The target is Tat pathway signal protein, with this sequence: MATRREVIKAAAAGLAGLGILGASTQTQAEEKAVAETNDKMIWGYLIHLGYNMWGDWDNPKIKLENWPARPYLRCDEKLWDDLMPVMQEAGINLVVIDLGEGVQYQTHPELAVKGSWSREHLKEKLGQMRKLGIEPIPKLNFSTGHDIWLGDYSRRVSTEPYYKVCADLIGEVCDLFDHPRFFHIGMDEETQEHQESYEYCVIRQHGLWWKDLLFLVGEVEKNKSRAWMWSDHVWRHHDEFFEKMPHSVLQANWYYGEPFNEDINYVKAYLDLEEKGYDQIPAGSNWSSPKNFKNMVEYLAKKIDPKHLKGFLQTVWHPTLEGFRDKHLAAISQVGEARKEFSKG

The starting minibinder is: MDLDALERVFSDDTIASLAELKKRYREVHKEFFKNEGDPEIQELLKKVAVNLYDLIVVLEKADEESPEEVLEKIRTIQKSGRKNLRKLRRKLRR

Structure prediction before any mutation:
């Protein structure tokens, strides 16, 4: 099976070889090949199909209007469909789909809720995205405290039934997405402070966290995909992270504030990941500031080696519901504006 | 963490309430942070937490099964819990 890089090289060589007998024809093929190479940067957007992450979390310090789990799907299909051409126009070429309870999984039908998409319906939507030039990427959120979509399995983390469910789902989703280039596994916010805010939560720390991470990465790689994760474990476990994190794992460090400088620990993490040679798709969001994504792209384009910087990921963290249409449209527009500025440099 | 309360929960002559089970579950998980440098103790704490969660699930779904099936499940889980708790007590004394 040819890699994406091999296909690109063959296409460029084909363009250069097809009908090219003179200098002017070669110059036009070279200019097109350069333009295609420049447009290979990933401009990503994360969208929720399932939104059940925090079902029994109650933190009195944070008001969480949409976080409790629901026994029905929170995805307005009209909004989903409306967003695709808007993403295409903005130059978004990759979408991370947070699946959760949103699919009627064949291996684990007990995870579905009322209105979850059939496998066939999901495949139709993936095909529609591909026709628009948008690469669909699955996400299964395995972070404890964000995994209520796993039902009872979220209370049995790090047990044999849990590992079986994870393996079954990763295998099934890889097949559904036709062995995607990337597979996002989540793995964010497993800190002591966050976990203590739950009424009950399964806690994994230190060696157990690494055992489970490496298990999940292994299952993704066994299915011929590349694991992708939130990198925030590095914020408090710097030396251990760089000792143990496989370089095969694509990193999504994230920071949603406005200022970008090395004195901000979360921003420095992007630079530490570059220094240690990790491939990155940095993540931003319009969650805290409408300027975050633009500022992130501007700052990191200058700081991360192009061979490691695979793209940028925008997030919005609101469900795909009509009441949040304007939040989604704004987040997409912010990607489009940042992409236009990036192309000027 | 109340080891004597856990021993009573796993005793085959008692059936703890949901409230008691949830309280013990939360206490066992919080004990995990007090032992972050000891992976053997952390593994045993995880097993005890799973035993408690299994009891919670059986009680929450009790009206879906006969009383005899519910009791058999409880006794099986309690037996596993006693085994894990004994190992945990031994490790905590070292």
């Amino acid at each position: 099976m040819a890699t994406r890089r091999e296909v690109i090289k063959a296409a460029a060589a084909g363009l250069a070889g097809l009908g090219i007998l003179g200098a002017s024809t070669q110059t036009q093929a070279e200019e097109k090949a350069v333009a295609e190479t420049n447009d290979k940067m990933i401009w990503g957007y994360l969208i929720h199909l399932g939104y059940n992450m925090w079902g029994d979390w109650d933190n009195p310090k944070i008001k969480l209007e949409n976080w409790p789990a629901r026994p029905y799907l929170r995805c307005d299909e009209k909004l989903w469909d409306d967003l695709m051409p808007v993403m295409q126009e903005a130059g978004i070429n990759l979408v991370v789909i947070d699946l959760g309870e949103g699919v009627q999984y064949q291996t684990h039908p007990e995870l579905a809720v009322k209105g979850s998409w059939s496998r066939e319906h999901l495949k139709e939507k993936l095909g529609q995205m591909r026709k628009l030039g948008i690469e669909p990427i699955p996400k299964l959120n395995f972070s404890t405290g964000h995994d209520i979509w796993l039902g009872d399995y979220s209370r049995r983390v790090s047990t044999e039934p849990y590992y079986k469910v994870c393996a079954d789902l990763i295998g099934e989703v890889c097949d559904l997405f036709d062995h995607p280039r990337f597979f996002h596994i989540g793995m964010d916010e497993e800190t002591q402070e966050h976990q203590e805010s739950y009424e009950y939560c399964v806690i994994r720390q230190h060696g157990l966290w690494w055992k489970d991470l490496l298990f999940l990465v292994g299952e993704v790689e066994k299915n011929k995909s590349r694991a992708w994760m939130w990198s925030d474990h590095v914020w408090r476990h710097h030396d251990e992270f760089f000792e143990k994190m496989p370089h095969s794992v694509l990193q999504a460090n994230w920071y949603y504030g406005e200022p970008f400088n090395e004195d901000i620990n979360y921003v420095k993490a992007y630079l530490d990941l570059e220094e240690k040679g990790y491939d990155q798709i940095p993540a931003g969001s319009n969650w805290s500031s409408p300027k975050n994504f633009k500022n992130m792209v501007e700052y990191l384009a200058k700081k991360i080696d192009p061979k490691h910087l695979k793209g940028f990921l925008q997030t919005v963290w609101h469900p795909t519901l009509e009441g949040f249409r304007d939040k989604h449209l704004a987040a997409i527009s912010q990607v489009g504006e940042a992409r236009k500025e990036f192309s000027k440099g | 963490m109340d080891l004597d309360a856990l021993e009573r929960v796993f005793s085959d002559d008692t059936i703890a309430s949901l409230a008691e089970l949830k309280k013990r579950y939360r206490e066992v998980h919080k004990e995990f942070f007090k032992n972050e440098g000891d992976p053997e103790i952390q593994e045993l704490l995880k097993k005890v937490a799973v035993n408690l969660y299994d009891l919670i699930v059986v009680l929450e779904k009790a009206d879906e099964e006969s009383p005899e099936e519910v009791l058999e499940k409880i006794r099986t889980i309690q037996k596993s819990g006693r085994k894990n708790l004994r190992k945990l007590r031994r490790k905590l004394r070292r």

All structures and binding outcomes here are computed predictions, not experimental measurements.

The first mutant changes the binder's arginine 26 to glutamate and phenylalanine 33 to aspartate, both in helix 2. The model cannot settle on a placement for the starting design, so neither old residue has a known partner. The mutant is expected to be a weaker binder, and the start remains the reference, meaning the best design so far. The mutant has no reliable placement either, so there are no contacts to explain the loss.

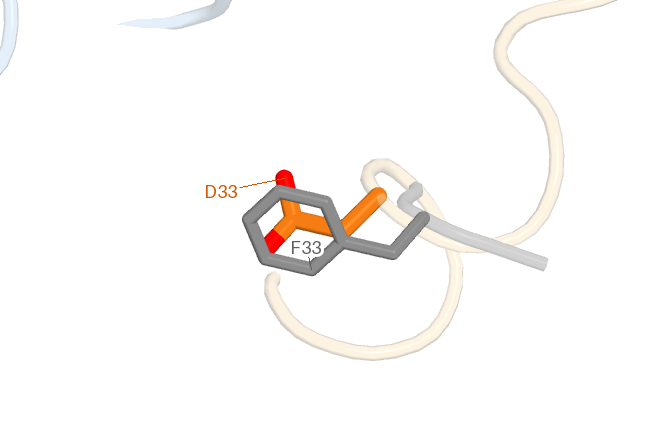
Phenylalanine 33 to aspartate, with the old binder laid onto the new pose; old side chains are gray, new ones orange and target residues blue, though none is near enough to draw here. In every panel, a dashed line is a polar contact in that particular model; the text counts only contacts that most of the models share.

Next comes glutamate 36 to arginine, in the loop between helices 2 and 3, again with no contacts to assign to the old residue. Predicted affinity rises, and this mutant becomes the reference. The binder now takes up a defined position, with Arg36 lying against the target's Gln192 and hydrogen bonding to it. Arginine's reach and hydrogen bond donors may help anchor the loop, although removing a negative charge could also contribute.

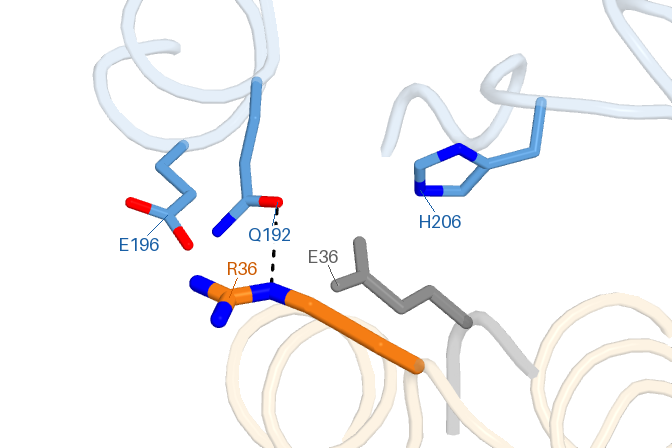
Glutamate 36 to arginine, with target residues Gln192, Glu196 and His206.

In helix 3, valine 50 to threonine is paired with aspartate 54 to glutamate. Val50 only grazes the target's Arg156 and Thr159, while Asp54 forms a salt bridge with that same arginine. The pair is a predicted loss and is dropped. Although both changes look conservative, the model can no longer place the binder reliably. Glutamate's extra carbon may misalign the salt bridge, or threonine's hydroxyl may be unwelcome where valine had a methyl group. This mutant cannot separate the two.

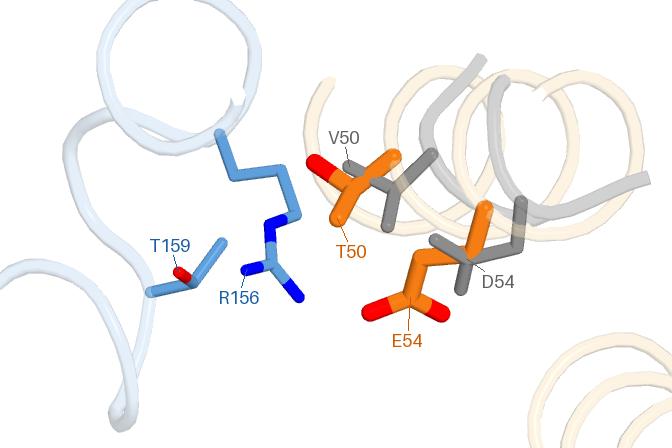
Valine 50 to threonine and aspartate 54 to glutamate, with target residues Arg156 and Thr159.

Another mutant combines histidine 29 to tryptophan in helix 2 with valine 57 to asparagine in helix 3. His29 hydrogen bonds to the backbone of target Gln195 and rests against target Glu196 and Cys201. Val57 just brushes target Asp152. By the model, this mutant is far less likely to bind, so the reference stands. No dependable binding position remains. Tryptophan may be too bulky for the space histidine occupies, and asparagine is a poor helix former, so either could be responsible.

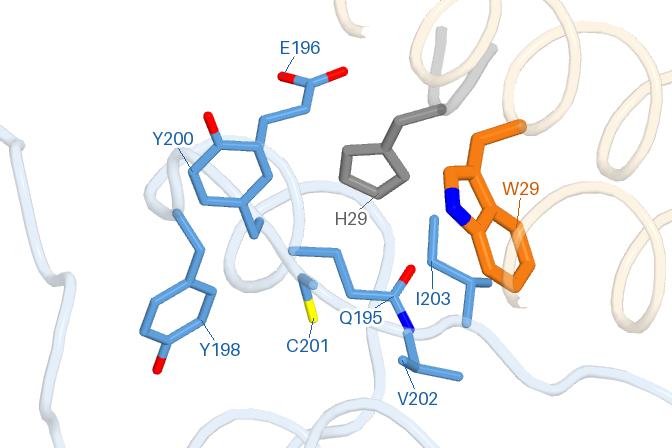
Histidine 29 to tryptophan, with nearby target residues including Gln195, Glu196, Tyr200 and Cys201.

Tyrosine 25 to arginine is tried alone. This helix 2 tyrosine sits against the target's Tyr200 and Cys201 and hydrogen bonds to the backbone of the latter. The change is expected to hurt and is not kept. With Arg25, the binder's placement becomes uncertain. A reasonable inference is that this target loop prefers a flat, rigid aromatic ring to a flexible charged chain, even one that can donate hydrogen bonds.

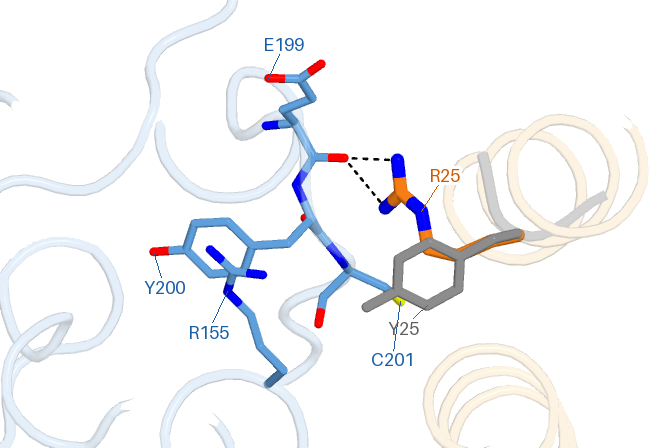
Tyrosine 25 to arginine, with target residues Arg155, Glu199, Tyr200 and Cys201.

Back in helix 3, aspartate 54 to glutamine alters the residue that pairs with target Arg156. Predicted affinity falls, and Asp54 stays. The model again fails to find a convincing arrangement for the complex. Glutamine can hydrogen bond but has no negative charge to offer an arginine, so losing the salt bridge is the likely cause. Because nothing else changes, this is more direct evidence for Asp54 than the earlier glutamate mutant provides.

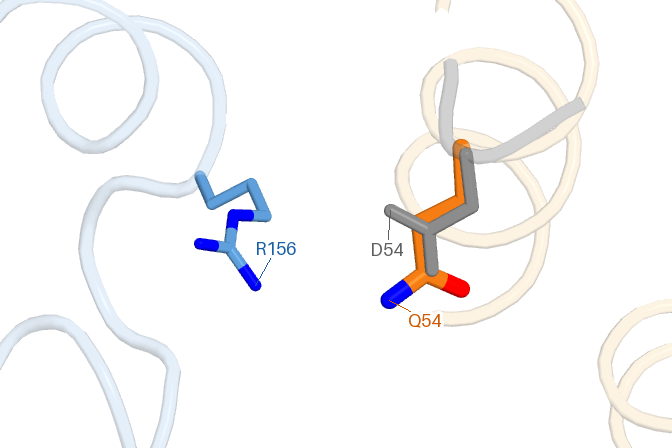
Aspartate 54 to glutamine, with target residue Arg156.

The next mutant carries tyrosine 25 to tryptophan and, in helix 3, lysine 46 to leucine. Tyr25 has its contacts with target Tyr200 and Cys201, and Lys46 leans on target Ile203. This one is expected to be a stronger binder, and both changes enter the reference.

Trp25 gives up the backbone hydrogen bond but covers target Tyr200, Cys201 and Val202, while Leu46 meets target Ser158. Their neighbors shift too. The binder's His29 gains contact with target Val202 and loses its hydrogen bond to the backbone of target Gln195, and both His29 and Phe33 leave target Glu196. A broader ring at 25 or an uncharged, hydrophobic side chain at 46 could improve packing, but neither can be credited separately.

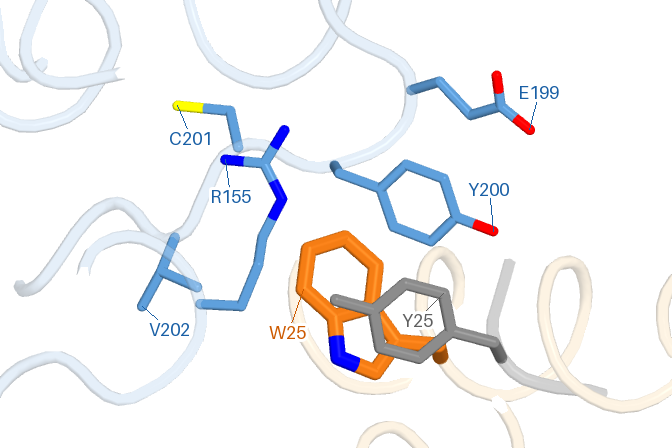
Tyrosine 25 to tryptophan, with target residues Arg155, Glu199, Tyr200, Cys201 and Val202.

Valine 57 to leucine enlarges a helix 3 residue that makes only glancing contact with target Asp152 and Arg156. The result is a predicted loss, so valine is retained. Leu57 presses against target Asp152, and the binder's Lys61 gains a salt bridge to that aspartate, but the binder's Tyr53 no longer packs against it. Leucine may be disturbing a more useful arrangement around Tyr53. Gaining contacts, even a salt bridge, does not guarantee a better prediction.

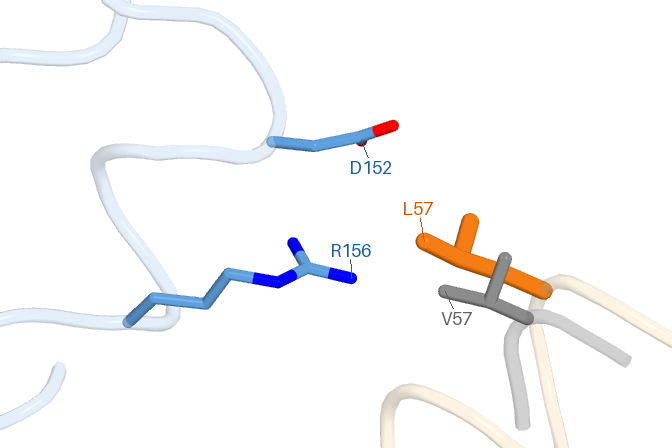
Valine 57 to leucine, with target residues Asp152 and Arg156.

Leucine 46 to arginine and tyrosine 53 to phenylalanine are then made together in helix 3. Leu46 touches target Ser158. Tyr53 hydrogen bonds to target Asp152 and lies against target Asp152, Arg155 and Arg156. Predicted affinity falls sharply, and both changes are discarded. The mutant has no well-defined position on the target. Phenylalanine lacks the hydroxyl needed for a side-chain hydrogen bond, and arginine returns a positive charge to position 46. Either could plausibly account for the loss.

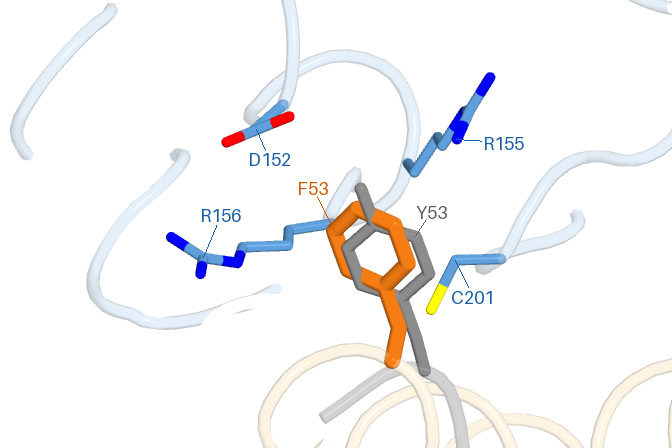
Tyrosine 53 to phenylalanine, with target residues Asp152, Arg155, Arg156 and Cys201.

Also in helix 3, glutamine 42 to glutamate is combined with aspartate 54 to lysine. Gln42 hydrogen bonds to the backbone of target Gln205, and Asp54 still pairs with target Arg156. The mutant is expected to be a much weaker binder, leaving the reference unchanged. Its placement is too uncertain to read contacts from. Lysine would put a positive charge opposite the arginine, which fits the earlier losses on replacing Asp54. Glutamate at 42 also removes a side-chain hydrogen bond donor and may share the blame.

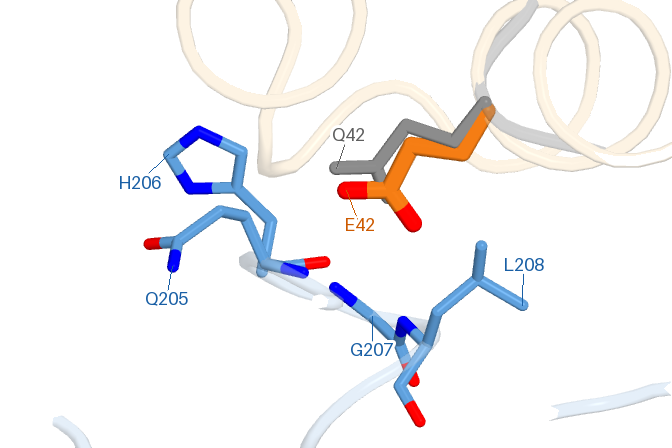
Glutamine 42 to glutamate, with the mutant laid onto the earlier design's pose beside target residues Gln205, His206, Gly207 and Leu208.

The following mutant changes glycine 37 to lysine in the loop and tyrosine 53 to tryptophan. Gly37 skims target His206, while Tyr53 has its hydrogen bond to target Asp152 and its packing there and on the target's Arg155 and Arg156. This is a predicted gain, and both changes are carried forward.

Trp53 keeps a hydrogen bond to target Asp152 and still lies against both arginines, whereas Lys37 finds no consistent partner. Like tyrosine, and unlike phenylalanine, tryptophan combines an aromatic face with a hydrogen bond donor, which seems to suit this patch. Still, replacing a glycine can alter a loop's flexibility without any target contact, so the gain belongs to the pair.

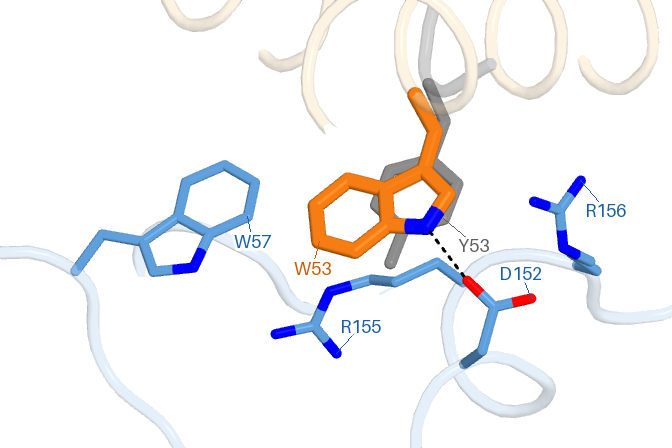
Tyrosine 53 to tryptophan, with target residues Trp57, Asp152, Arg155 and Arg156.

In helix 2, histidine 29 to asparagine comes with phenylalanine 33 to tyrosine. In the current reference, His29 makes a backbone hydrogen bond with target Gln195 and touches target Val202. Phe33 sits among target Thr191, Gln192, Gln195, Ile203 and Gln205. The model finds this mutant more likely to bind, making it the new reference.

Asn29 fits against target Tyr200 and Cys201 and hydrogen bonds to the cysteine's backbone. Tyr33 retains target Gln192, Ile203 and Gln205. Meanwhile the binder's Trp25 trades target Val202 for Glu199, and the binder's Phe32 takes over the valine contact. A compact polar residue may fit this target loop better than histidine or tryptophan, although position 29 is never changed alone.

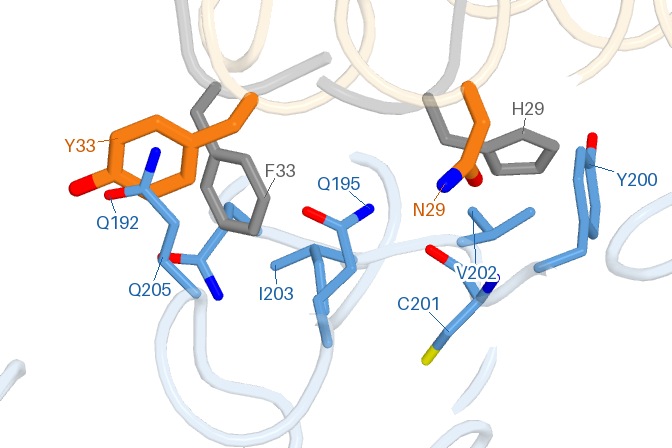
Phenylalanine 33 to tyrosine and histidine 29 to asparagine, with target residues including Gln192, Tyr200, Cys201, Ile203 and Gln205.

Tyrosine 33 to arginine is then paired with arginine 36 to serine. Tyr33 rests on target Gln192, Ile203 and Gln205, and Arg36 now lies along target Gln205 and His206. The predicted loss is large, and neither change is kept. Arg33 still touches target Gln192 and forms a salt bridge with target Glu196, while Ser36 reaches only target His206. Neither position now covers the target's Ile203 or Gln205, and the new salt bridge apparently cannot make up for that lost packing.

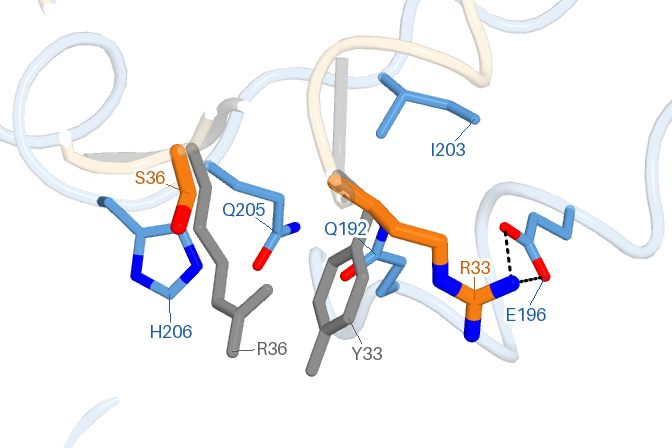
Tyrosine 33 to arginine and arginine 36 to serine, with target residues Gln192, Glu196, Ile203, Gln205 and His206.

Tryptophan 25 to tyrosine restores the starting residue at a position that now contacts target Arg155, Glu199 and Tyr200. Predicted affinity is essentially unchanged, and the reference keeps tryptophan. Tyr25 touches target Arg155 and Tyr200 and hydrogen bonds to the arginine's backbone. However, the binder's Asn29 loses its contact with target Tyr200 and its hydrogen bond to target Cys201, so the effects may cancel. This hints that Leu46 mattered in the earlier gain, though the surrounding residues have changed since then.

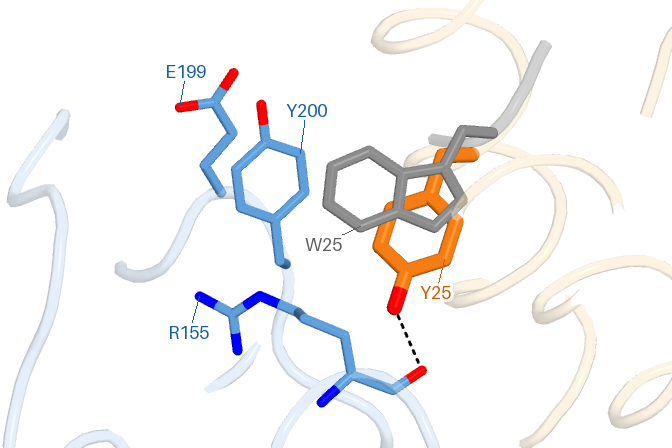
Tryptophan 25 to tyrosine, with target residues Arg155, Glu199 and Tyr200.

The best design overall carries Trp25, Asn29, Tyr33, Arg36, Lys37, Leu46 and Trp53, and is expected to be a far stronger binder than the start, with a confidently modelled interface. Its sequence is: MDLDALERVFSDDTIASLAELKKRWREVNKEFYKNRKDPEIQELLLKVAVNLWDLIVVLEKADEESPEEVLEKIRTIQKSGRKNLRKLRRKLRR

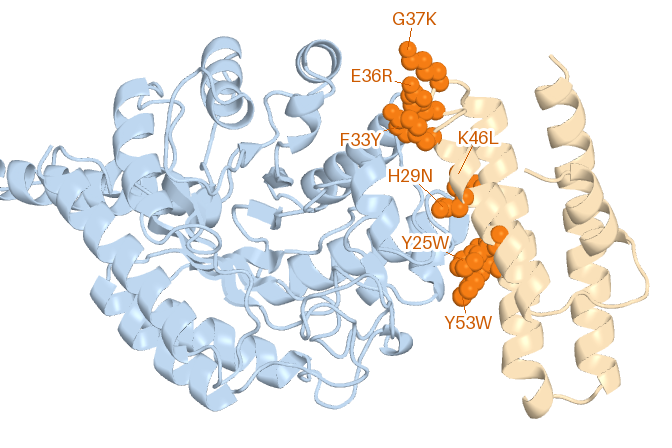
The whole final complex, with the target pale blue, the binder pale orange and side chains that differ from the start as orange spheres.

On the binder's helix 2, the predictions favor aromatic residues around a small polar one, facing the target loop from Glu199 to His206. Position 25 takes tryptophan or tyrosine about equally well against target Tyr200. Asn29 reaches the backbone of target Cys201, Phe32 covers target Val202, and Tyr33 covers target Gln192, Ile203 and Gln205. Lys22 and Arg26 both form salt bridges with target Glu199. In the binder's loop, arginine is favored over glutamate at 36, and both Arg36 and Lys37 end up against target His206.

On helix 3, the predictions favor aspartate at 54 to pair with target Arg156, and an aromatic hydrogen bond donor at 53 for target Asp152 and Arg155. Leu46 supplies hydrophobic contact with target Val202 and Leu208, while Gln42 meets target Leu208 and Ala49 meets target Tyr200.

The clearest things to avoid, each a predicted loss by itself, are arginine at 25, glutamine at 54 and leucine at 57. Paired changes argue less directly against a bulky residue at 29, a charge at 33 or 46, a short side chain at 36, a ring without a donor at 53, and lengthening the side chain or reversing the charge at 54.